Designing a nanobody against acyl carrier protein

The target is a bacterial acyl carrier protein: METKFLEQFTELLEMEQPVKLNDIFREYENWDSLAYLSVISFVDEEYGIVIPREEFGKMKTVKDIIDYIAANS

The starting nanobody, numbered sequentially along its chain: QVQLVESGGGMVQPGGSLRLSCAASGFTLSKNAIAWVRRAPGKGPEWVSTILGRRDYLYYADSVKGRFTISRDNAKNTLYLQMNSLKPEDTALYYCARFELRRTSPGIRIIRYWGQGTQVTVSS

Modelled complex:
């Protein structure tokens, strides 16, 4: 799950380098509100999980997203 | 052919209201994540609101929460944005956008379809 997620997340955000679990995603140079939209849409479509806006606001790292998916699967 | 056509924009005074429409063709709105995105003069695109397709879950940017309402009419395959208590900072070109997840051999992509936009101008 983690390896596949990291590959998908890298592609989703069009990152030049593979993303890592401990990356603080809001610190990515290309992070913006469209990135947010892409992430919530991707998680819903791919994993069938709705991340409420309040819960997403608490997340800091890529691992936080993965942990949320795992806890709600 | 996927097509999104926005309408309903115009000029309004602060505190006013407008209702934007996005007529969709070539796909079913209720099965896709659809968003409103705006571009203010001299700024990049800013996400405004999203409705997740099959779940009907609604998201709003903090700057519009409580003032804007996203909805859709499945019979008309049309997305709406009801904008109340408009402020000068809401002035922008408003687009509706479809986010399609497409799998590729090496990975996954989001394909984004945009309309031409409808102008909203809020000034005294």
């Amino acid at each position: 799950m983690e390896t596949k997620f990291l590959e998908q997340f890298t592609e989703l955000l069009e990152m030049e380098q593979p993303v890592k679990l401990n990356d603080i995603f809001r610190e990515y140079e290309n992070w913006d509100s469209l990135a947010y939209l892409s992430v919530i849409s991707f998680v819903d479509e791919e994993y069938g999980i709705v991340i409420p806006r309040e819960e997403f606001g608490k997340m800091k790292t890529v691992k936080d997203i993965i942990d949320y998916i795992a806890a709600n699967s | 052919q996927v097509q999104l056509v926005e309408s309903g924009g115009g000029m309004v005074q602060p505190g006013g209201s407008l209702r934007l429409s996005c007529a969709a063709s070539g796909f079913t709105l209720s099965k896709n994540a659809i968003a409103w995105v705006r571009r203010a003069p001299g700024k990049g695109p800013e996400w405004v609101s999203t409705i997740l397709g099959r779940r009907d879950y609604l998201y709003y940017a903090d700057s519009v929460k409580g003032r804007f309402t996203i909805s859709r009419d499945n019979a008309k395959n049309t997305l709406y944005l009801q904008m109340n208590s408009l402020k000068p900072e809401d002035t922008a070109l408003y687009y509706c956008a479809r986010f399609e997840l497409r799998r590729t051999s090496p990975g996954i992509r989001i394909i984004r379809y945009w309309g031409q936009g409808t102008q909203v101008t809020v000034s005294s």

All structures and changes in binding described here are computed predictions, not measurements.

What does G107S+I110M, a pair of substitutions in the binder's CDR3 loop, do to the starting design?

Prediction: The mutant ranks about level, so the starting design remains the baseline. Met110 rests against target Leu12 and Ser38 as isoleucine did, and Ser107, like glycine, only grazes target Glu11. Binder Ala35 loses its packing on target Leu37, but one hydrophobic side chain seems to stand in for the other at 110.

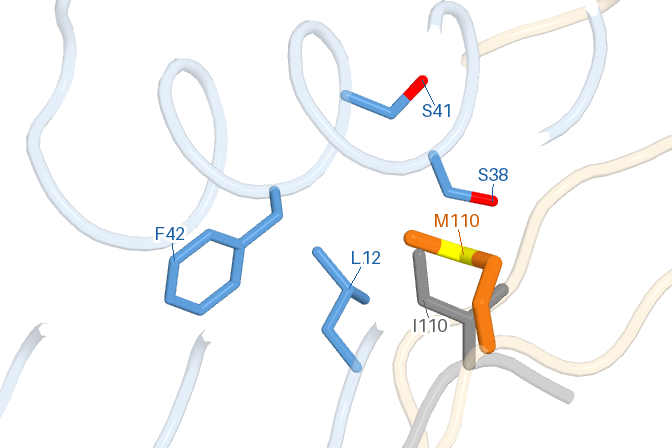
I110M, with the old side chain gray, the new one orange, and target Leu12, Ser38, Ser41 and Phe42 blue. Only one of the repeated predictions is pictured each time, with dashes for its possible hydrogen bonds; the text counts only contacts that most of the models share.

How does the binder fare with A35D+Y57N, in CDR1 and CDR2?

Prediction: It scores far below the baseline. Ala35 lay against target Leu37, and Tyr57 against target Val50 and Pro52, but the mutant cannot be placed reliably. A charge beside leucine and the loss of an aromatic ring from a nonpolar patch could both be costly, though their effects cannot be separated.

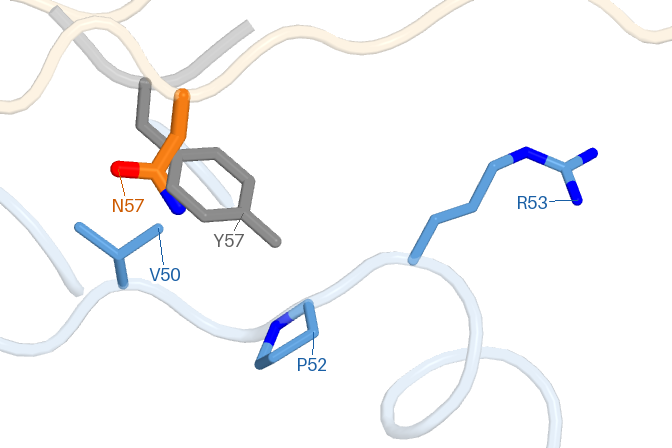
Y57N, shown with target Val50, Pro52 and Arg53.

What happens when G53P puts a proline into CDR2?

Prediction: Predicted binding is essentially unchanged, and the baseline stays. Gly53 had no consistent contact, while proline brushes target Asp44, and neighboring binder Arg54 comes to rest on target Val50. The loop appears to tolerate a stiffer backbone here.

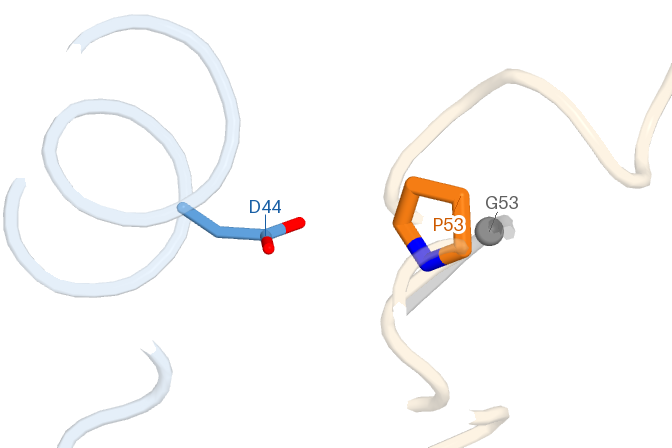
G53P beside target Asp44.

Where does R55H+Y57W, also in CDR2, rank?

Prediction: Lower than the baseline. Arg55 hydrogen bonded to the backbone of target Gly48 and shared target Val50 with Tyr57. The mutant has no dependable modelled position, so its contacts are unknown. Histidine may lack arginine's reach, or tryptophan may be too broad for the site.

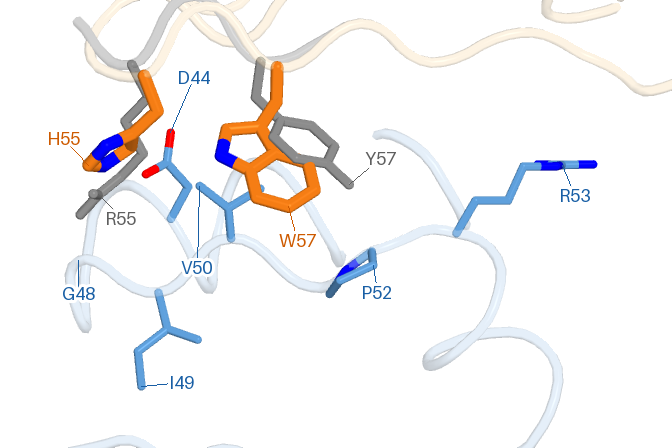
R55H+Y57W, with target Asp44, Gly48, Ile49, Val50, Pro52 and Arg53.

What comes of joining three earlier substitutions to a new one in G53P+S105G+G107S+I110M?

Prediction: This mutant ranks higher and becomes the baseline. Met110 keeps isoleucine's contacts with target Leu12 and Ser38 and extends to Ser41 and Phe42, as a long, flexible side chain can. Pro53 and Ser107 only skim target Asp44 and Glu11, respectively, and position 105 has no consistent contact before or after. Glycine there might let CDR3 settle differently, but S105G is not tested alone, so the gain belongs to the combination.

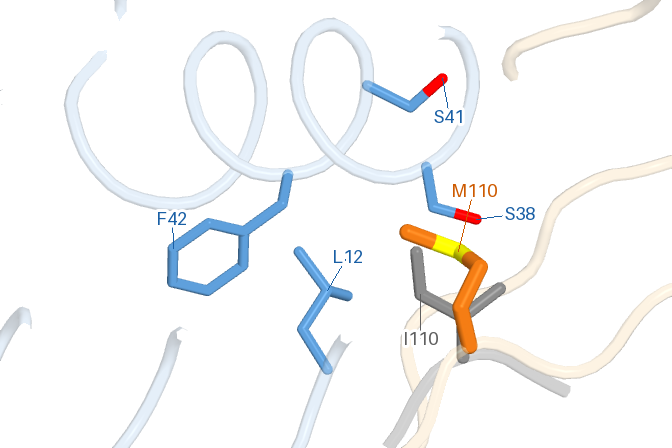
I110M among target Leu12, Ser38, Ser41 and Phe42.

How does A35F+R55V+L101H+S107N, spread over all three loops, compare?

Prediction: Predicted binding is far weaker, and no reliable complex emerges. Ala35, Arg55 and Ser107 touched the target only lightly in the baseline, whereas Leu101 leaned on target Phe42 and Glu45. Histidine may suit that site less well, and phenylalanine at 35 may crowd target Leu37, but no single cause can be picked out.

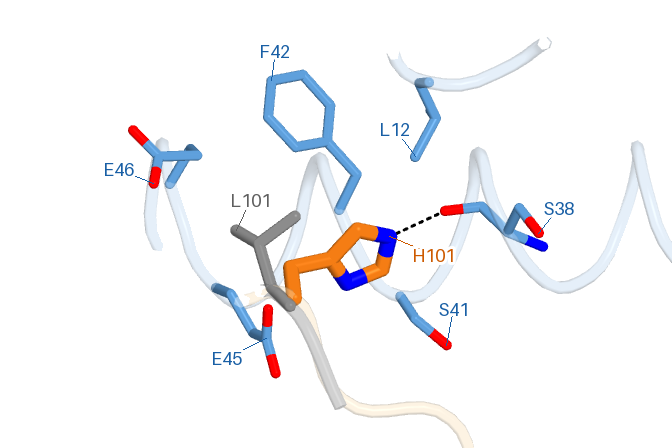
L101H, with target Leu12, Ser38, Ser41, Phe42, Glu45 and Glu46.

What if L101K alone places a positive charge in CDR3?

Prediction: The mutant scores below the baseline. Lys101 keeps leucine's contact with target Phe42, leaves Glu45 and forms a salt bridge with target Glu46. Meanwhile binder Arg103 loses its own bridge to Glu46, and binder Ile108 and Met110 lose their packing on target Phe42 and Ser38, respectively. The lysine seems to take over an existing partner while unsettling nearby packing.

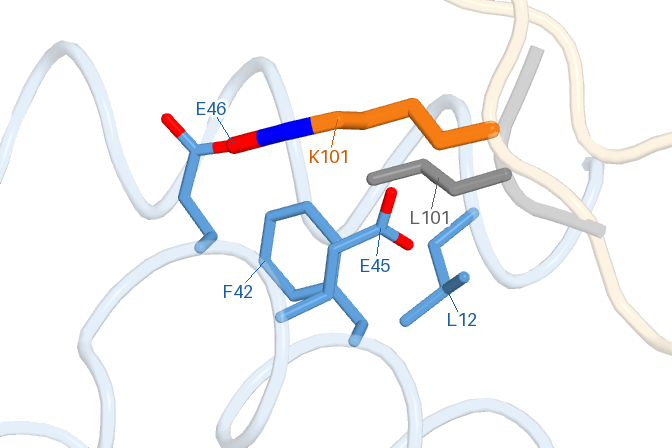
L101K near target Leu12, Phe42, Glu45 and Glu46.

What is the effect of a larger side chain in CDR1, with A33L?

Prediction: Predicted binding is stronger, and Leu33 joins the baseline. Alanine scarcely reached target Ser41, while leucine packs against both Ser41 and Leu37, plausibly filling space along that helix. The charged contacts shift too: binder Arg55 replaces Arg54 in a salt bridge with target Asp44, and binder Arg103 gains one with target Glu45. Binder Met110 gives up target Ser41.

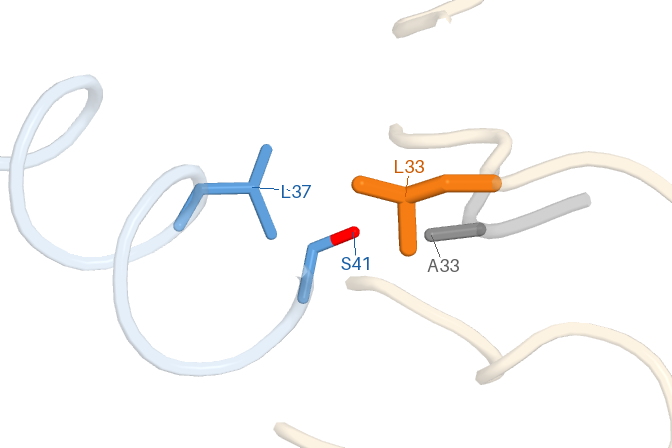
A33L, shown with target Leu37 and Ser41.

How does T50I+L52R+M110H+R112Q score?

Prediction: Far below the baseline, with no trustworthy placement on the target. Thr50 had rested on target Leu37, Leu52 on target Asp44 and Val50, and Met110 on target Leu12 and Ser38, while Arg112 made only glancing contact. Putting charged or polar groups at both 52 and 110 may spoil hydrophobic packing, although the other substitutions could contribute.

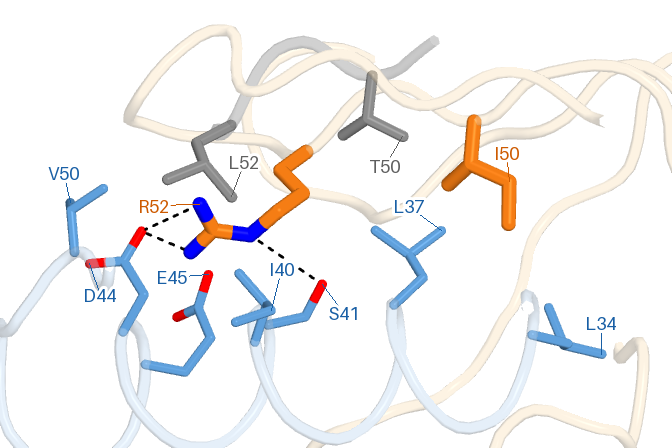
T50I+L52R, with target Leu34, Leu37, Ile40, Ser41, Asp44, Glu45 and Val50.

What about exchanging residues for close chemical relatives, as in L52I+F99Y+R103K+R109K?

Prediction: The mutant ranks lower. Tyr99 adds target Ser38 to the Leu37 contact that phenylalanine made, but Ile52 keeps only target Val50 and loses Asp44. Lys103 bridges to target Glu46 where arginine also reached Glu45, and position 109 remains without a steady partner. Binder Arg55 also loses its bridge to target Asp44. Even similar side chains differ in branching and reach, which may matter here.

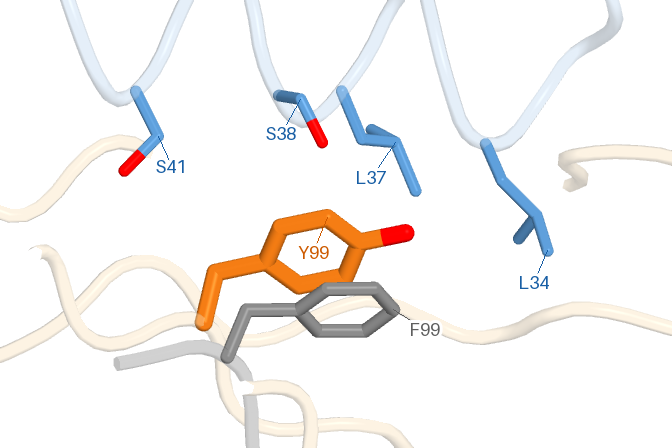
F99Y among target Leu34, Leu37, Ser38 and Ser41.

What does an aromatic ring in CDR2, through L52Y, do?

Prediction: Predicted binding weakens. Tyrosine keeps leucine's contacts with target Asp44 and Val50, reaches Ile40 and hydrogen bonds to Asp44. However, binder Leu33 comes away from target Leu37 and Ser41, and binder Arg55 stops packing against target Asp44 as binder Arg54 gains a salt bridge to it. More contacts at the substituted position need not improve the whole interface.

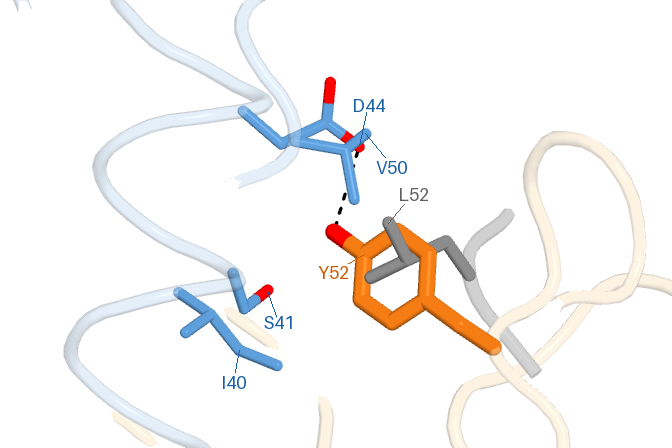
L52Y, with target Ile40, Ser41, Asp44 and Val50.

Does shortening a CDR3 side chain with I108V change the ranking?

Prediction: It stays about the same, and the baseline keeps Ile108. Valine still meets target Gln8 and Leu12 and preserves the backbone hydrogen bond to target Glu11. It no longer reaches target Phe42, and binder Leu52 slips off target Asp44, apparently at little cost.

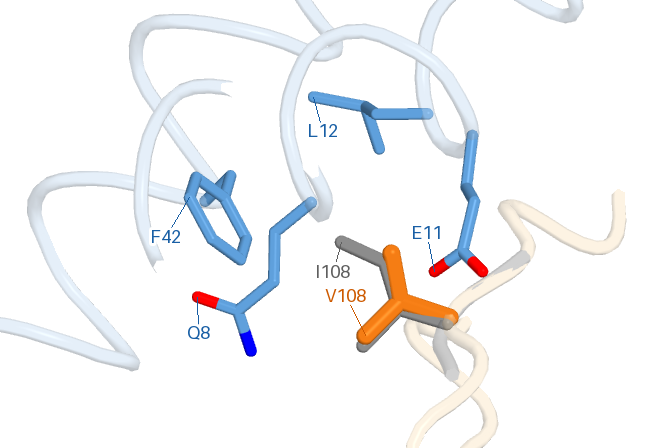
I108V near target Gln8, Glu11, Leu12 and Phe42.

How does the tyrosine fare alongside a CDR3 substitution, in L52Y+P106D?

Prediction: The pair scores below the baseline. Asp106, like proline, hardly meets target Glu11. Tyr52 covers target Ile40, Ser41, Asp44 and Val50 and again hydrogen bonds to Asp44, while binder Leu33 again loses target Leu37 and Ser41. The pattern resembles L52Y alone, suggesting that the aspartate changes little.

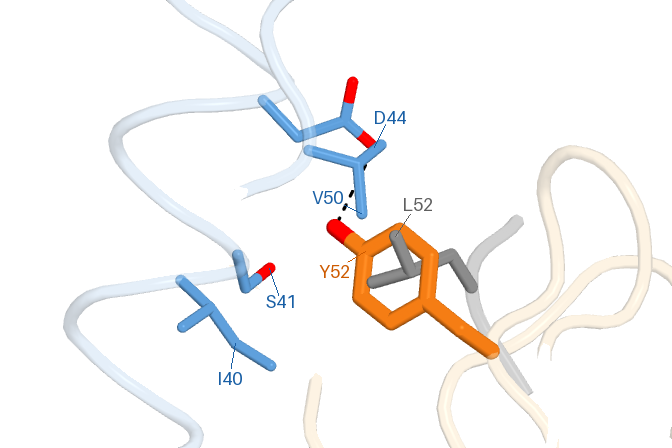
L52Y, shown beside target Ile40, Ser41, Asp44 and Val50.

What follows from T50S+R54E+Y57L+S107P?

Prediction: This mutant ranks far lower. Ser50 has only a slight touch on target Leu37, where threonine packed, and Leu57 holds target Val50 as tyrosine did. Pro107 settles against target Glu11, but binder Leu33, Leu52 and Tyr59 each lose some packing. Position 54 has no steady contact either way, though a negative charge may be unwelcome near this acidic surface. The blame cannot be divided among them.

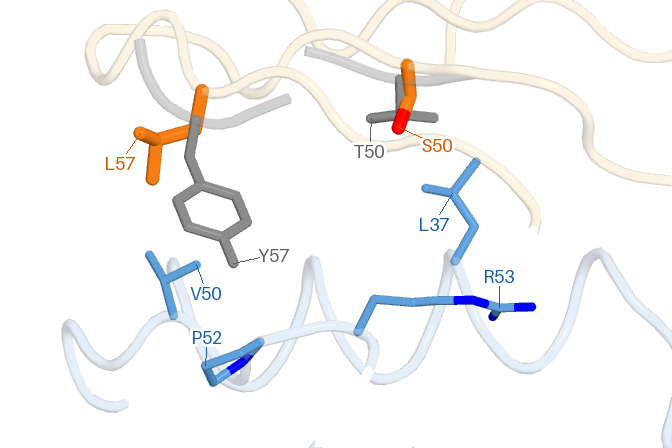
T50S+Y57L, with target Leu37, Val50, Pro52 and Arg53.

Where does L33F+T50S+Y57R+R103I stand against the baseline?

Prediction: It scores far below, and its position on the target is uncertain. Isoleucine cannot make the salt bridges that Arg103 formed with target Glu45 and Glu46. The other substitutions alter residues that packed on target Leu37, Ser41 and Val50, so both charge pairing and fit may suffer.

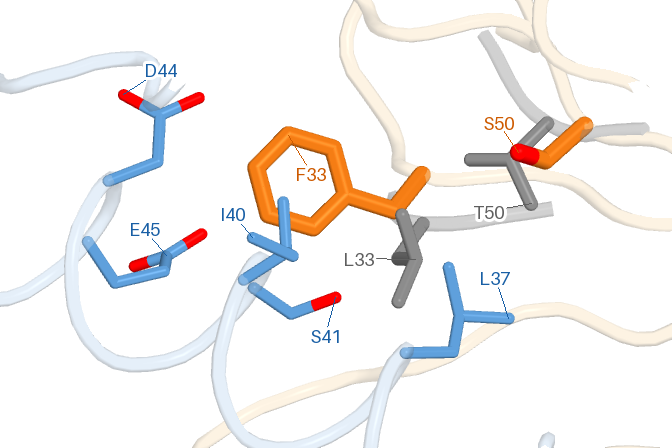
L33F+T50S, with target Leu37, Ile40, Ser41, Asp44 and Glu45.

How does the tyrosine fare alongside a CDR1 substitution, in N32H+L52Y?

Prediction: The pair ranks higher, and both enter the baseline. Tyr52 lies on target Asp44 and Val50 as leucine did, this time without the hydrogen bond. Binder Leu33 moves from target Leu37 and Ser41 to Ile40, binder Ala35 gains target Leu37, and binder Val37 loses target Leu34. Since L52Y alone ranked lower against the same baseline, N32H makes the difference in this pairing. Neither asparagine nor histidine at 32 has a steady target contact, so the effect is presumably indirect, and the contacts do not explain it.

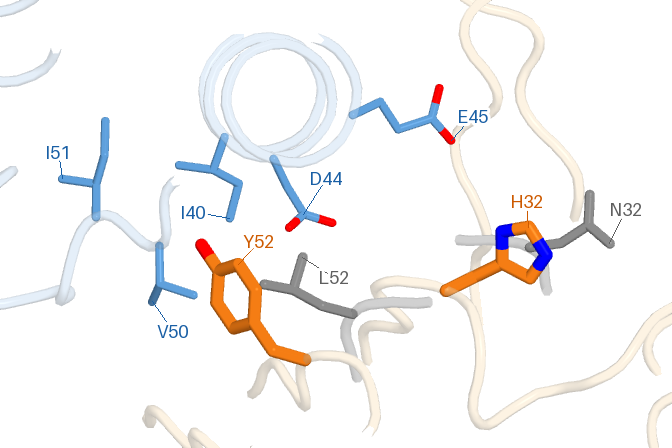
N32H+L52Y, with target Ile40, Asp44, Glu45, Val50 and Ile51.

What does A35L+Y59R+F99Y+E100H do to this baseline?

Prediction: Predicted binding is far weaker, with no well-defined complex. Ala35 and Phe99 both pressed on target Leu37, Tyr59 spanned target Val50, Pro52 and Arg53, and Glu100 just grazed target Glu45. Added bulk around target Leu37 or the loss of the ring at 59 could be responsible, but neither is isolated.

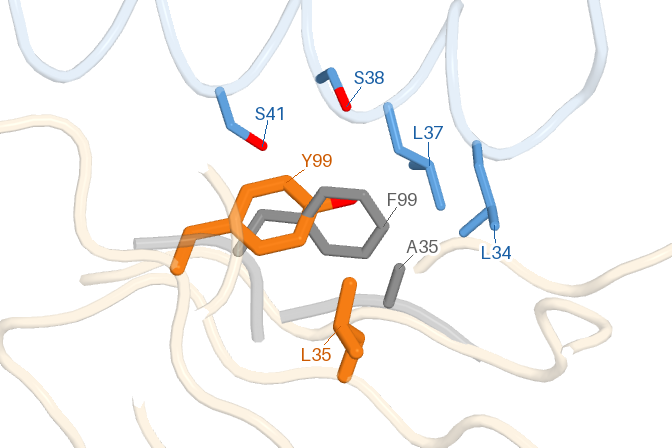
A35L+F99Y among target Leu34, Leu37, Ser38 and Ser41.

What happens when Y52E+I108R brings charges into CDR2 and CDR3?

Prediction: The mutant ranks far lower. Glu52 retains target Val50 but loses Asp44, whose like charge probably repels it. Arg108 only skims target Gln8 and Glu11, giving up isoleucine's packing on them and on Phe42, along with the backbone hydrogen bond to Glu11. Binder Tyr57 and Tyr59 also leave target Val50, so both loops lose contacts.

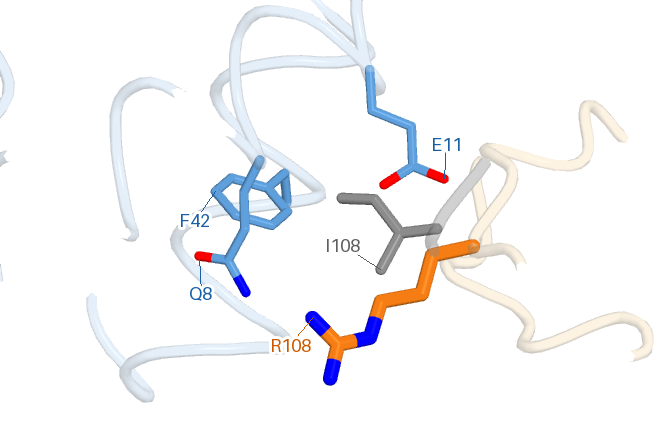
I108R near target Gln8, Glu11 and Phe42.

The best design carries N32H+A33L+L52Y+G53P+S105G+G107S+I110M, ranks far higher than the start and has a confidently predicted interface: QVQLVESGGGMVQPGGSLRLSCAASGFTLSKHLIAWVRRAPGKGPEWVSTIYPRRDYLYYADSVKGRFTISRDNAKNTLYLQMNSLKPEDTALYYCARFELRRTGPSIRMIRYWGQGTQVTVSS

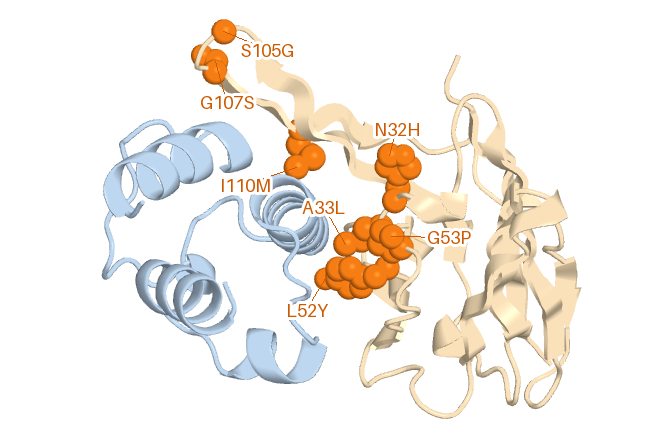
The final complex, with the target pale blue, the binder pale orange and side chains that differ from the start as orange spheres.

The predictions favor a binder that covers this target's nonpolar patches with closely fitting side chains. Around target Leu34, Leu37 and Ile40, that means leucine at binder position 33, a small alanine at 35 and phenylalanine at 99, supported by framework Pro45, Trp47 and Trp114. Target Val50 is covered by binder tyrosines at 52, 57 and 59, with Tyr52 favored only in the company of His32.

In CDR3, the predictions favor hydrophobic residues facing target Leu12 and Phe42: leucine at 101, isoleucine or valine at 108, and methionine at 110 as part of its combination. Polar contacts complete the site, with binder Arg103 pairing with target Glu46, and binder Ser107 and the backbone of 108 hydrogen bonding to target Glu11.

The main thing to avoid is a charge at a packing position, even when an acidic target residue lies nearby. Every mutant with a charged residue at binder position 35, 52, 57, 59, 101 or 108 ranks lower, as does every mutant that enlarges Ala35 or replaces Thr50, Tyr57 or Arg103. Of these substitutions only L101K is tested alone, so the rest are cautions drawn from combinations.